The target is the outer membrane protein assembly factor BamD from Rickettsia prowazekii: CKSKKDSNDIVAPIATLYNEGIILLDKKKYKKAAEEFGKIFYQHPGNEMTPQAELMQAYSLFLAAQYEEAVDILNMFINLHPANIDIAYAYYLKALSYYMLISDVNHDQSRTFLSKDSFEDVITKFPNTKYAIDSSLKIDLVNDHLAGKEMMIGRFYLKKKNPMAAINRFEEVIDNYQTTYHSVEALYRLVESYMMLGLHDEAKKYTSVLGYNYPNSKWYSYAYRLVKNYQN

The starting design is a minibinder of 64 residues: MTLEQKAFLLGFDAVGDFTIIATSDRIKAELEANTNEDSRGYRQRIIKRINAYLKALKDELRAM

In silico complex, binder last:
């Protein structure tokens, strides 16, 4: 048996470390809880409960809003334990961590696409789970965010009297984000952009699309009036 | 015992429920606070979808 007093090999029992992590979570000390759970990986690498502690570490980091660090732990977990019973939660929390890193318009969108791809992984790999159901909803929210940014850029180009650049942005919305609510305004903004270019036949085409699909929308009313005024 | 304490004692199936509930409730609050009339119908549909599956998860977690 190992000596009780061997302080040179300080290894706390896994139950002690795990319970201390839980106590810290209850006190909302999320970063410290993550540190405590993290000790289990080092001190008990072969224990059958160690993968669960890795997930608790990632969860604690997520609650601490340390999303990049949570992703690092989750990538390690997925690589080391691909057959673990909780693997679906790991993929889901990774996707959620990328989702929480979507911050504002002035940052690159790499994390937004990573979030979308990660939620798609959850749906593909773990269909018919509660995680797949929630991931489908989160993908719709991510697509709304992406379409919203395209609309902002397109509107900026119109403000700068650059309808050619604006058209590229609004077409992205109707081609790739057509299920978002932004697609209705995007159709109107295409009408507006083509009218600025003097391409009235194209503007009439998109006005007809609005009239057929969204006859009660204010955007159809705006498009119709814009095109009709030029016909006179 | 809090929902968080129940989740930790009952394992990652419960932690998964709590994670979904907590983030979905936060998203609902943000959607409810938004006053943009152009997105109102969209926001209401998202809230309805969230509510459709969240009630069962909350009841399951509380019964554990």
């Amino acid at each position: 048996c190992k000596s009780k007093k061997d302080s040179n090999d300080i290894v706390a029992p896994i139950a002690t470390l795990y319970n201390e992590g839980i106590i810290l979570l209850d006190k909302k000390k999320y970063k410290k809880a993550a540190e405590e759970f993290g000790k289990i990986f080092y001190q008990h690498p072969g224990n059958e409960m160690t993968p669960q502690a890795e997930l608790m570490q990632a969860y604690s980091l997520f609650l601490a809003a340390q999303y990049e660090e949570a992703v690092d732990i989750l990538n390690m977990f997925i690589n080391l334990h691909p057959a673990n019973i909780d693997i679906a939660y790991a993929y889901y929390l990774k996707a959620l961590s990328y989702y929480m890193l979507i911050s504002d318009v002035n940052h690159d969108q790499s994390r937004t696409f990573l979030s979308k791809d990660s939620f798609e992984d959850v749906i593909t790999k773990f269909p018919n789970t509660k995680y797949a159901i929630d991931s489908s909803l989160k993908i719709d929210l991510v697509n709304d965010h992406l379409a919203g940014k395209e609309m902002m850029i397109g509107r900026f180009y119109l403000k700068k009297k650059n309808p050619m650049a604006a058209i590229n942005r609004f077409e992205e919305v109707i081609d790739n984000y057509q299920t978002t609510y932004h697609s209705v305004e995007a159709l109107y903004r295409l009408v507006e952009s083509y009218m600025m270019l003097g391409l009235h036949d194209e503007a009439k085409k998109y006005t007809s699309v609005l009239g057929y699909n969204y006859p009660n929308s204010k955007w159809y009313s705006y498009a119709y009036r814009l095109v009709k005024n030029y016909q006179n | 015992m809090t929902l968080e304490q129940k989740a930790f004692l009952l394992g990652f199936d419960a932690v998964g429920d709590f994670t979904i509930i907590a983030t979905s409730d936060r998203i609902k609050a943000e959607l409810e606070a938004n006053t943009n009339e152009d997105s109102r119908g969209y926001r209401q549909r998202i809230i309805k979808r969230i509510n459709a599956y969240l009630k069962a998860l909350k009841d399951e977690l509380r019964a554990m």

Nothing here comes from an experiment: all structures and all effects on binding are computed.

The site is a long, mostly helical surface. At one end, target L25, L55, M56, Y59 and Y89 face the binder's first helix and the start of its second. That second helix continues past target Y92, L96 and M100. The third lies along target L137 and L141, among charged side chains, and reaches target Y181 and K218. Each mutant is made from the best design so far, called the template, and compared with it.

The first mutant combines F12V and T23W. Binder F12 lies against target Q52, L55, M56, D86 and Y89, while T23 touches target F62. The modelled interface is worse than the template's. V12 loses target M56, and W23 spreads over target F62, L96 and M100. The rigid indole may fit poorly despite its added contacts, though the two mutations cannot be separated. The starting design stays.

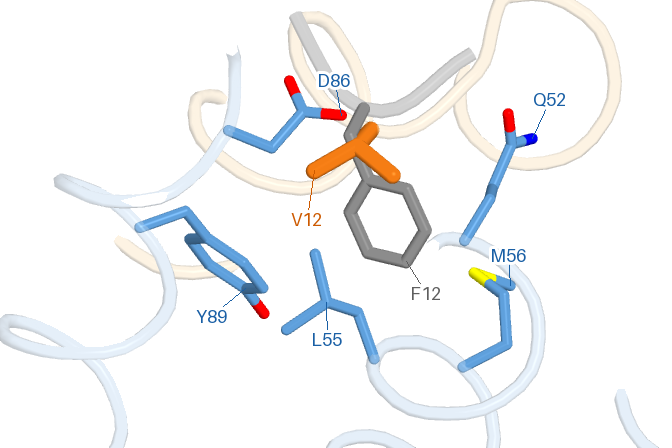
F12V beside target M56 and Y89, with the old side chain gray, the new one orange and target residues blue. Here and below, any dashes link polar atoms that lie close in one sampled model; some don't hold up in repeat predictions, and the text doesn't count them.

Next come T19I and Y42W. Binder T19 hydrogen-bonds to target Y89; Y42 bonds to the backbone of target D140 and rests on D144 and Y181. Following these mutations, the binder is predicted to hold more tightly. Both hydrogen bonds go, but I19 touches target Y59 as well as Y89, and W42 adds target L141. Covering more nonpolar surface plausibly outweighs the lost bonds. The pair is carried forward as the new template.

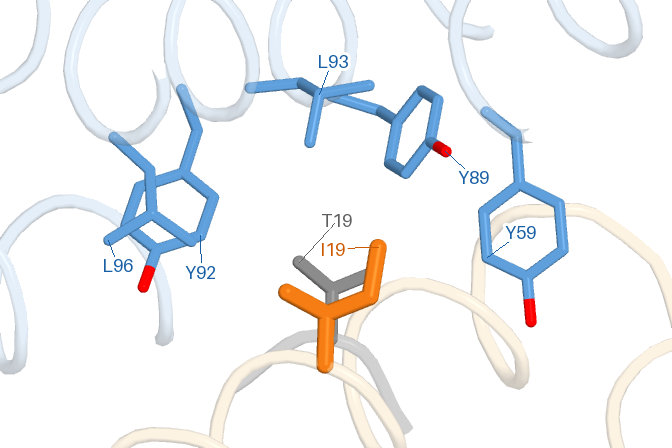
T19I among target Y59, Y89, Y92, L93 and L96.

Consider S24D with D38E. Binder S24 hydrogen-bonds to target D134, and D38 touches target Y181 while forming a salt bridge with K218. Predicted affinity is neither raised nor lowered. D24 pairs with target K138 but sits near the negative D134, so attraction and repulsion may cancel. E38 trades its salt bridge for a hydrogen bond to target W219. Neither is kept.

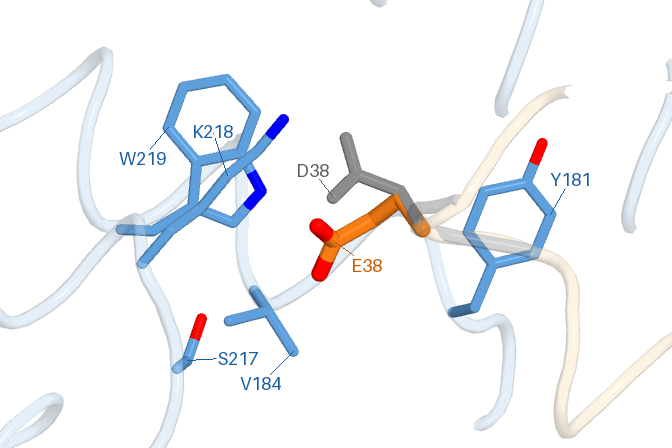
D38E near target Y181, K218 and W219.

E4L and F12L replace a hydrogen-bond partner of target Y59 and the ring lying on target L55, M56, D86 and Y89. Against the template, this mutant ranks about equally for predicted binding and is set aside. L4 touches target A15, and L12 keeps the ring's partners, suggesting that this patch does not require an aromatic residue.

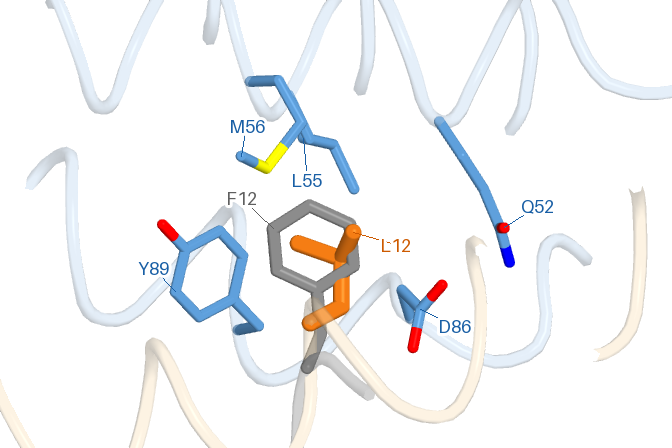
F12L against target L55, M56, D86 and Y89.

D17I and D38A remove the binder acids that pair with target K130 and K218, respectively. In silico, the change looks like a wash, and the template stands. I17 still leans on target K130, while A38 only grazes target Y181. Salt bridges must compete with water, which may explain why these two seem dispensable.

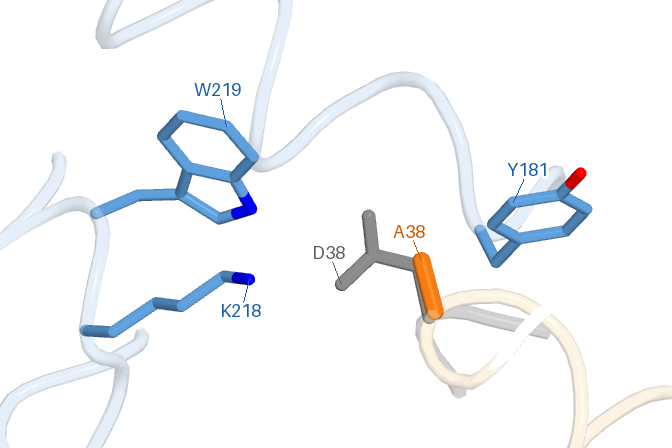
D38A with target Y181, K218 and W219.

I20T and Y53V shrink two binder side chains. I20 sits among target Y92, K130, Y131 and D134; Y53 covers target I133, D134 and L137 and hydrogen-bonds to D134. The computed interface is about as good as the template's. T20 gains a hydrogen bond to target Y92, whereas V53 hardly reaches its neighbours. The contacts do not clearly explain why so much packing can be spared. Neither mutation is retained.

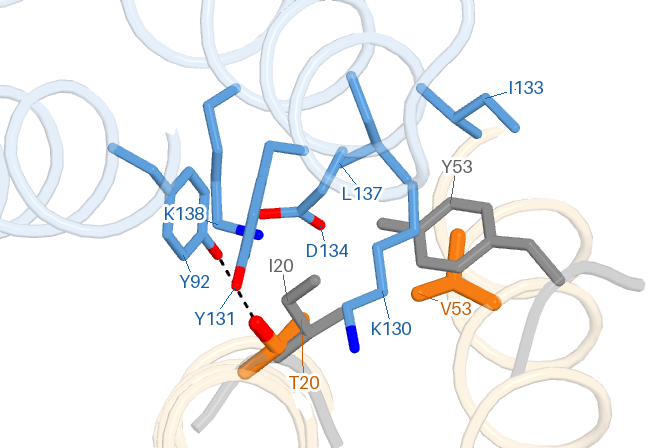
I20T and Y53V around target Y92, K130, I133, D134 and L137.

E4V and T23R alter the binder glutamate bonded to target Y59 and a threonine that now only brushes target Y92, L96 and K138. The mutant is expected to bind about as tightly as the template, which stays. V4 finds no lasting partner, and R23 reaches target M100, so a small gain may offset a small loss.

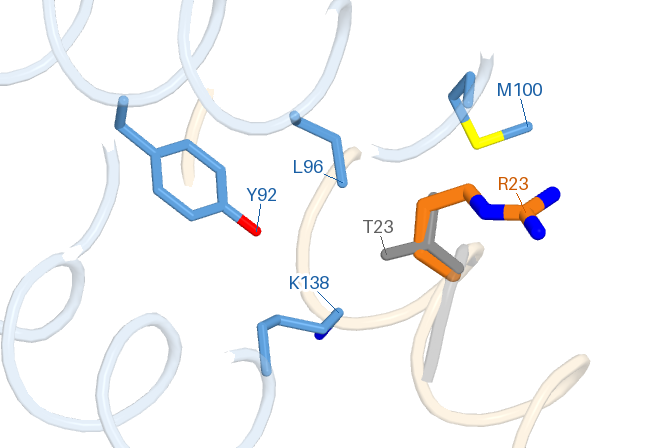
T23R near target Y92, L96, M100 and K138.

Take D13Y with T23K. Binder D13 holds target K130 through a salt bridge and a backbone hydrogen bond, while T23 makes only glancing contact. Modelled affinity is essentially unchanged, so neither is adopted. Y13 keeps the backbone bond and lies against target K130, perhaps replacing charge pairing with packing. K23 extends to target F62 and M100.

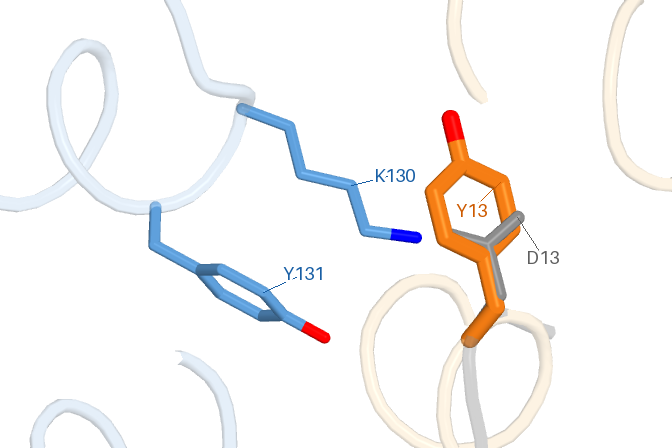
D13Y beside target K130 and Y131.

S39I and Y53K change the binder serine resting on target Y181 and the tyrosine over target I133, D134 and L137. This mutant ranks far below the template for predicted binding and is dropped. I39 still touches target Y181. K53 forms a salt bridge with target D134, but gives up I133 and L137 and comes close to the positive K138. That repulsion may contribute, although I39 could share the blame.

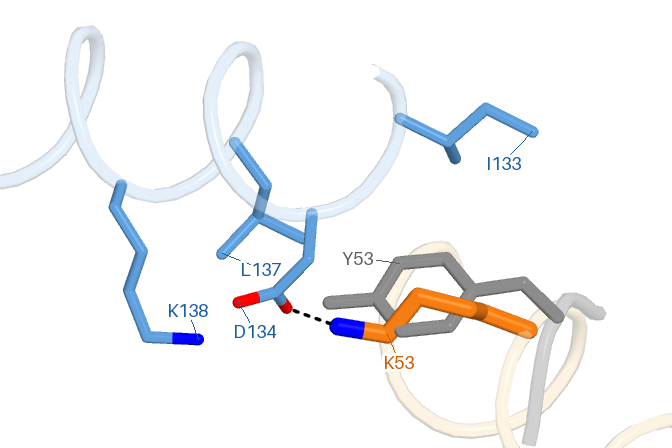
Y53K among target I133, D134, L137 and K138.

T23N with D38E alters the threonine that skims target L96 and K138 and the aspartate on target Y181 and K218. By computation, it looks like an even trade. N23 touches target L96 and hydrogen-bonds to K138. E38 keeps the salt bridge and bonds to target W219, but approaches the negative E185, which may cancel the gains. The template is unchanged.

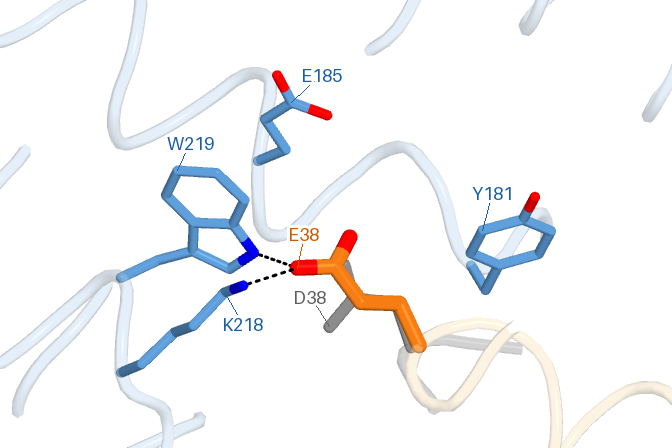
D38E near target Y181, E185, K218 and W219.

The next pair is F8Y and S39F. In the template, binder F8 lies on target I22 and M56, and S39 on target Y181. The predicted interface is on a par with the template's. Y8 adds target L25 and a hydrogen bond to D26, and F39 adds target D144. Packing lost elsewhere, on target Y89 and L137, may balance these additions. Neither goes forward.

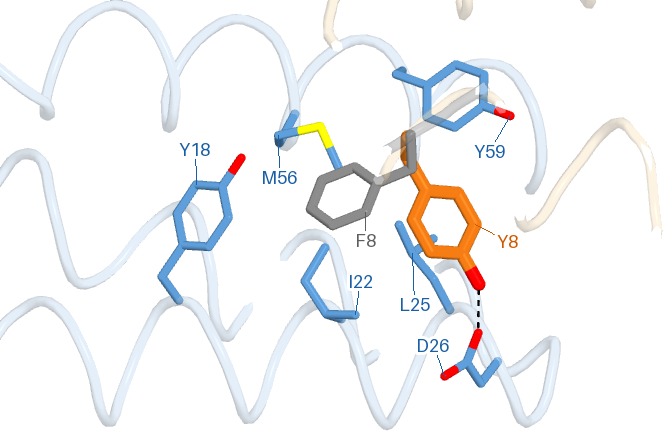
F8Y beside target I22, L25, D26 and M56.

N36V changes a binder loop residue at the edge of target Y181, and Y53M replaces the ring bonded to target D134. With both, the binder is predicted to hold less tightly, so the template remains. V36 stays peripheral, while M53 touches only target D134, without a hydrogen bond. Losing the ring is an incomplete explanation, since the mutant carrying V53 held level.

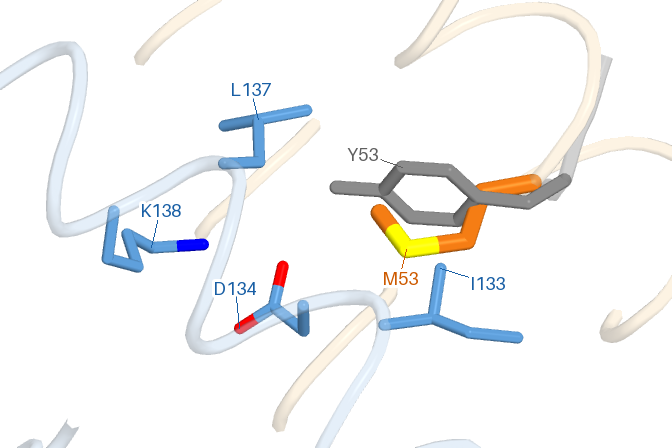
Y53M with target I133, D134, L137 and K138.

Now consider F8L and T23M. Binder F8 contacts target I22 and M56, and T23 scarcely reaches target Y92, L96 and K138. Relative to the template, predicted affinity is raised. L8 settles against target L25, M56 and Y59, and M23 against target L96 and M100. Flexible, uncharged side chains probably suit these greasy patches, though neither mutation can claim the gain alone. Both enter the template.

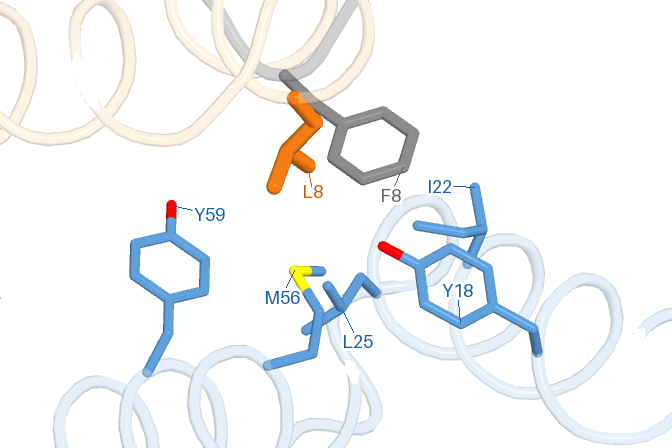
F8L among target I22, L25, M56 and Y59.

D17I with D38E revisits the binder's salt bridges to target K130 and K218. Against the new template, it ranks about equally for predicted binding and is not kept. I17 retains contact with target K130, and E38 holds K218 while hydrogen-bonding to target W219. Binder D13 loses its backbone bond to target K130, so the polar changes may even out.

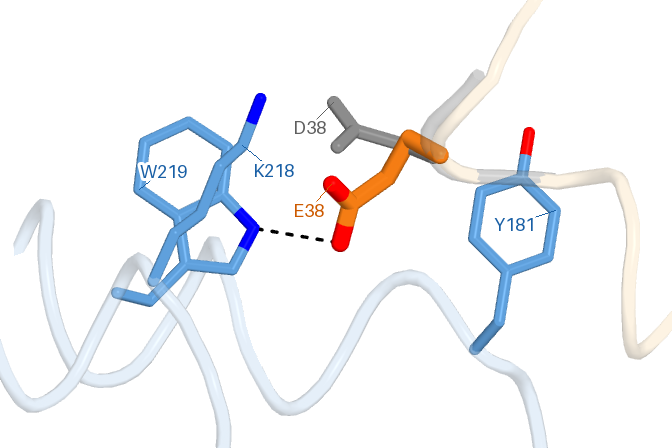
D38E beside target Y181, K218 and W219.

F12T and W42H put smaller, polar residues in place of the ring over target M56 and Y89 and the indole on target L141, D144 and Y181. In silico, this is a draw. T12 hydrogen-bonds to target D86, and H42 to target D144, perhaps compensating for packing lost on target L55, M56 and L141. The template stays.

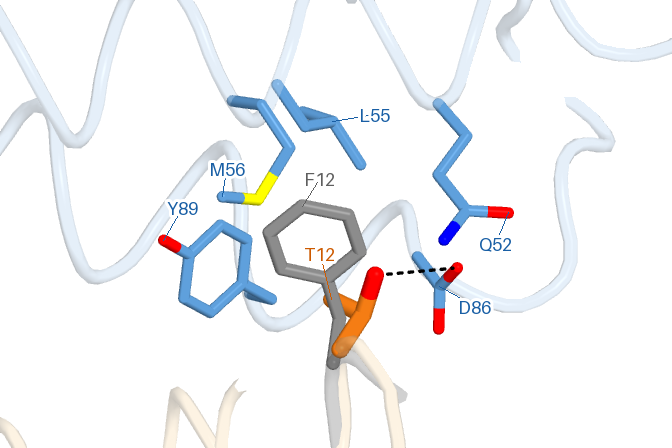
F12T near target L55, M56, D86 and Y89.

F12V returns alongside Y53H. Binder F12 spans its patch around target M56, and Y53 touches target I133 and bonds to D134. The modelled interface roughly matches the template's, and neither is adopted. V12 again loses target M56; H53 lacks the hydrogen bond but lies against target K130, I133 and D134. Tolerance of V12 here hints that W23 was the first mutant's liability, although the backgrounds differ.

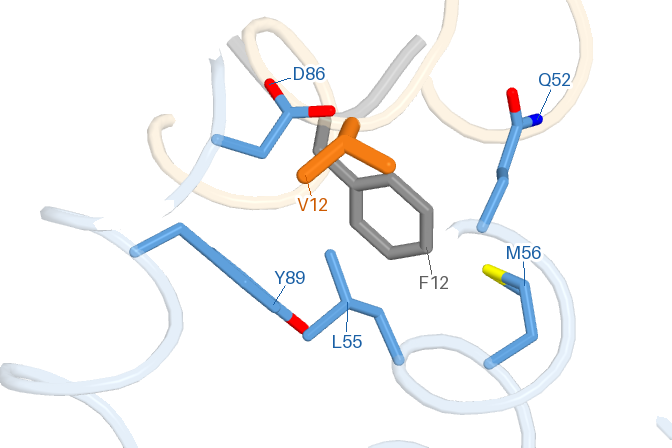
F12V against target Q52, L55, M56, D86 and Y89.

F12P and D17I replace that same phenylalanine and an aspartate paired with target K130. Following these mutations, the binder is expected to hold slightly more tightly. P12 keeps target Q52, L55, D86 and Y89, and I17 rests on target K130. No added contact explains the gain; proline may suit its place near the start of the second helix. Earlier mutants with D17I were level, but neither mutation is tested alone. Both join the template.

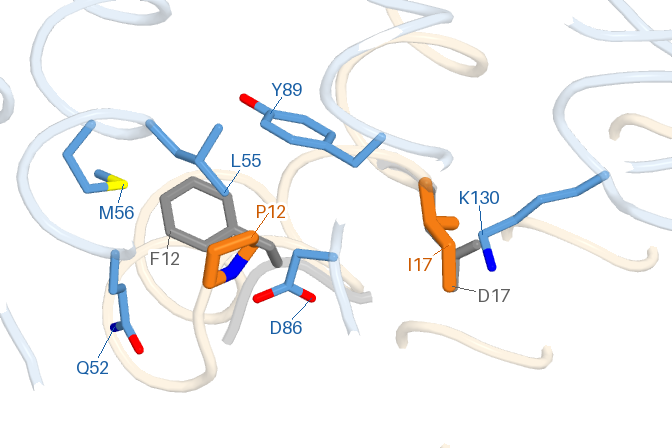
F12P and D17I with target Q52, L55, D86, Y89 and K130.

Consider E4L with D38V. Binder E4 now just brushes target K28, Y59 and L63. D38 touches target Y181 and W219 and pairs with K218, close to the negative E185. Predicted affinity moves neither up nor down. L4 meets target Y59, and V38 keeps only target Y181, possibly shedding an attraction and a repulsion together. The template is retained.

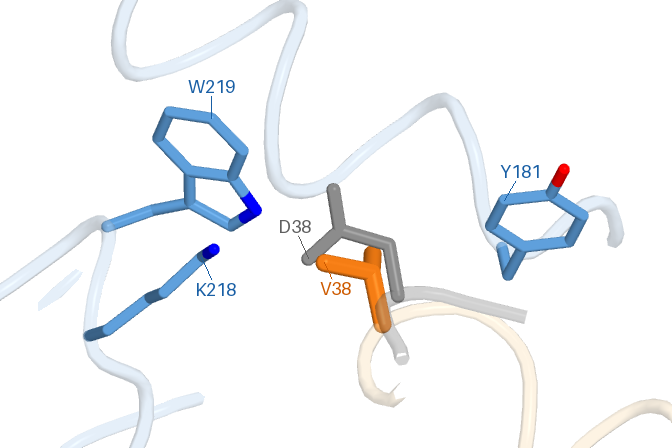
D38V near target Y181, K218 and W219.

The best design overall carries F8L, F12P, D17I, T19I, T23M and Y42W, and ranks far above the start for predicted binding: MTLEQKALLLGPDAVGIFIIIAMSDRIKAELEANTNEDSRGWRQRIIKRINAYLKALKDELRAM

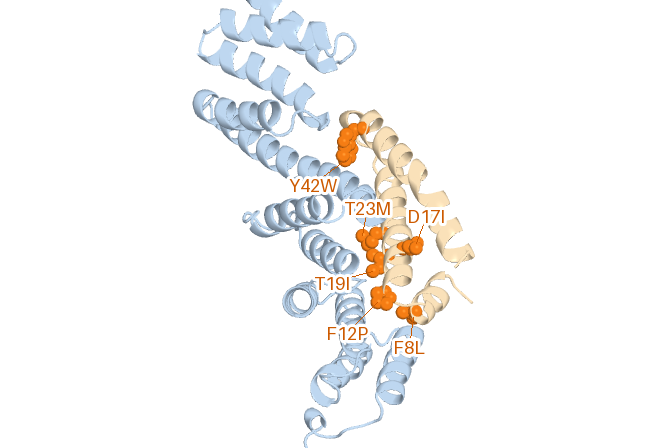
The final complex, with the target pale blue, the binder pale orange and side chains that differ from the start as orange spheres.

On this target, the predictions favor nonpolar packing spread along the site. They favor aliphatic residues at binder positions 8 and 19, against target L25, Y59 and Y89; a flexible hydrophobic chain at 23, reaching target M100; and a large aromatic at 42, over target L141, D144 and Y181. Binder position 12 needs no aromatic ring, and proline there with isoleucine at 17 is slightly preferred. Each of these preferences rests on paired mutations.

The rest of the modelled interface includes binder V15, I20, I27, I46, I50 and L57, with salt bridges from binder D13, D38 and R49 to target K130, K218 and D140. Mutants that rearrange polar contacts at binder positions 4, 13, 24 and 38 bring no predicted gain. The predictions support keeping binder Y53 over target I133 and D134, although mutants with histidine or valine there hold level. They argue for caution with tryptophan at 23, with methionine at 53 alongside N36V, and above all with lysine at 53 alongside S39I, which puts a positive charge next to target K138.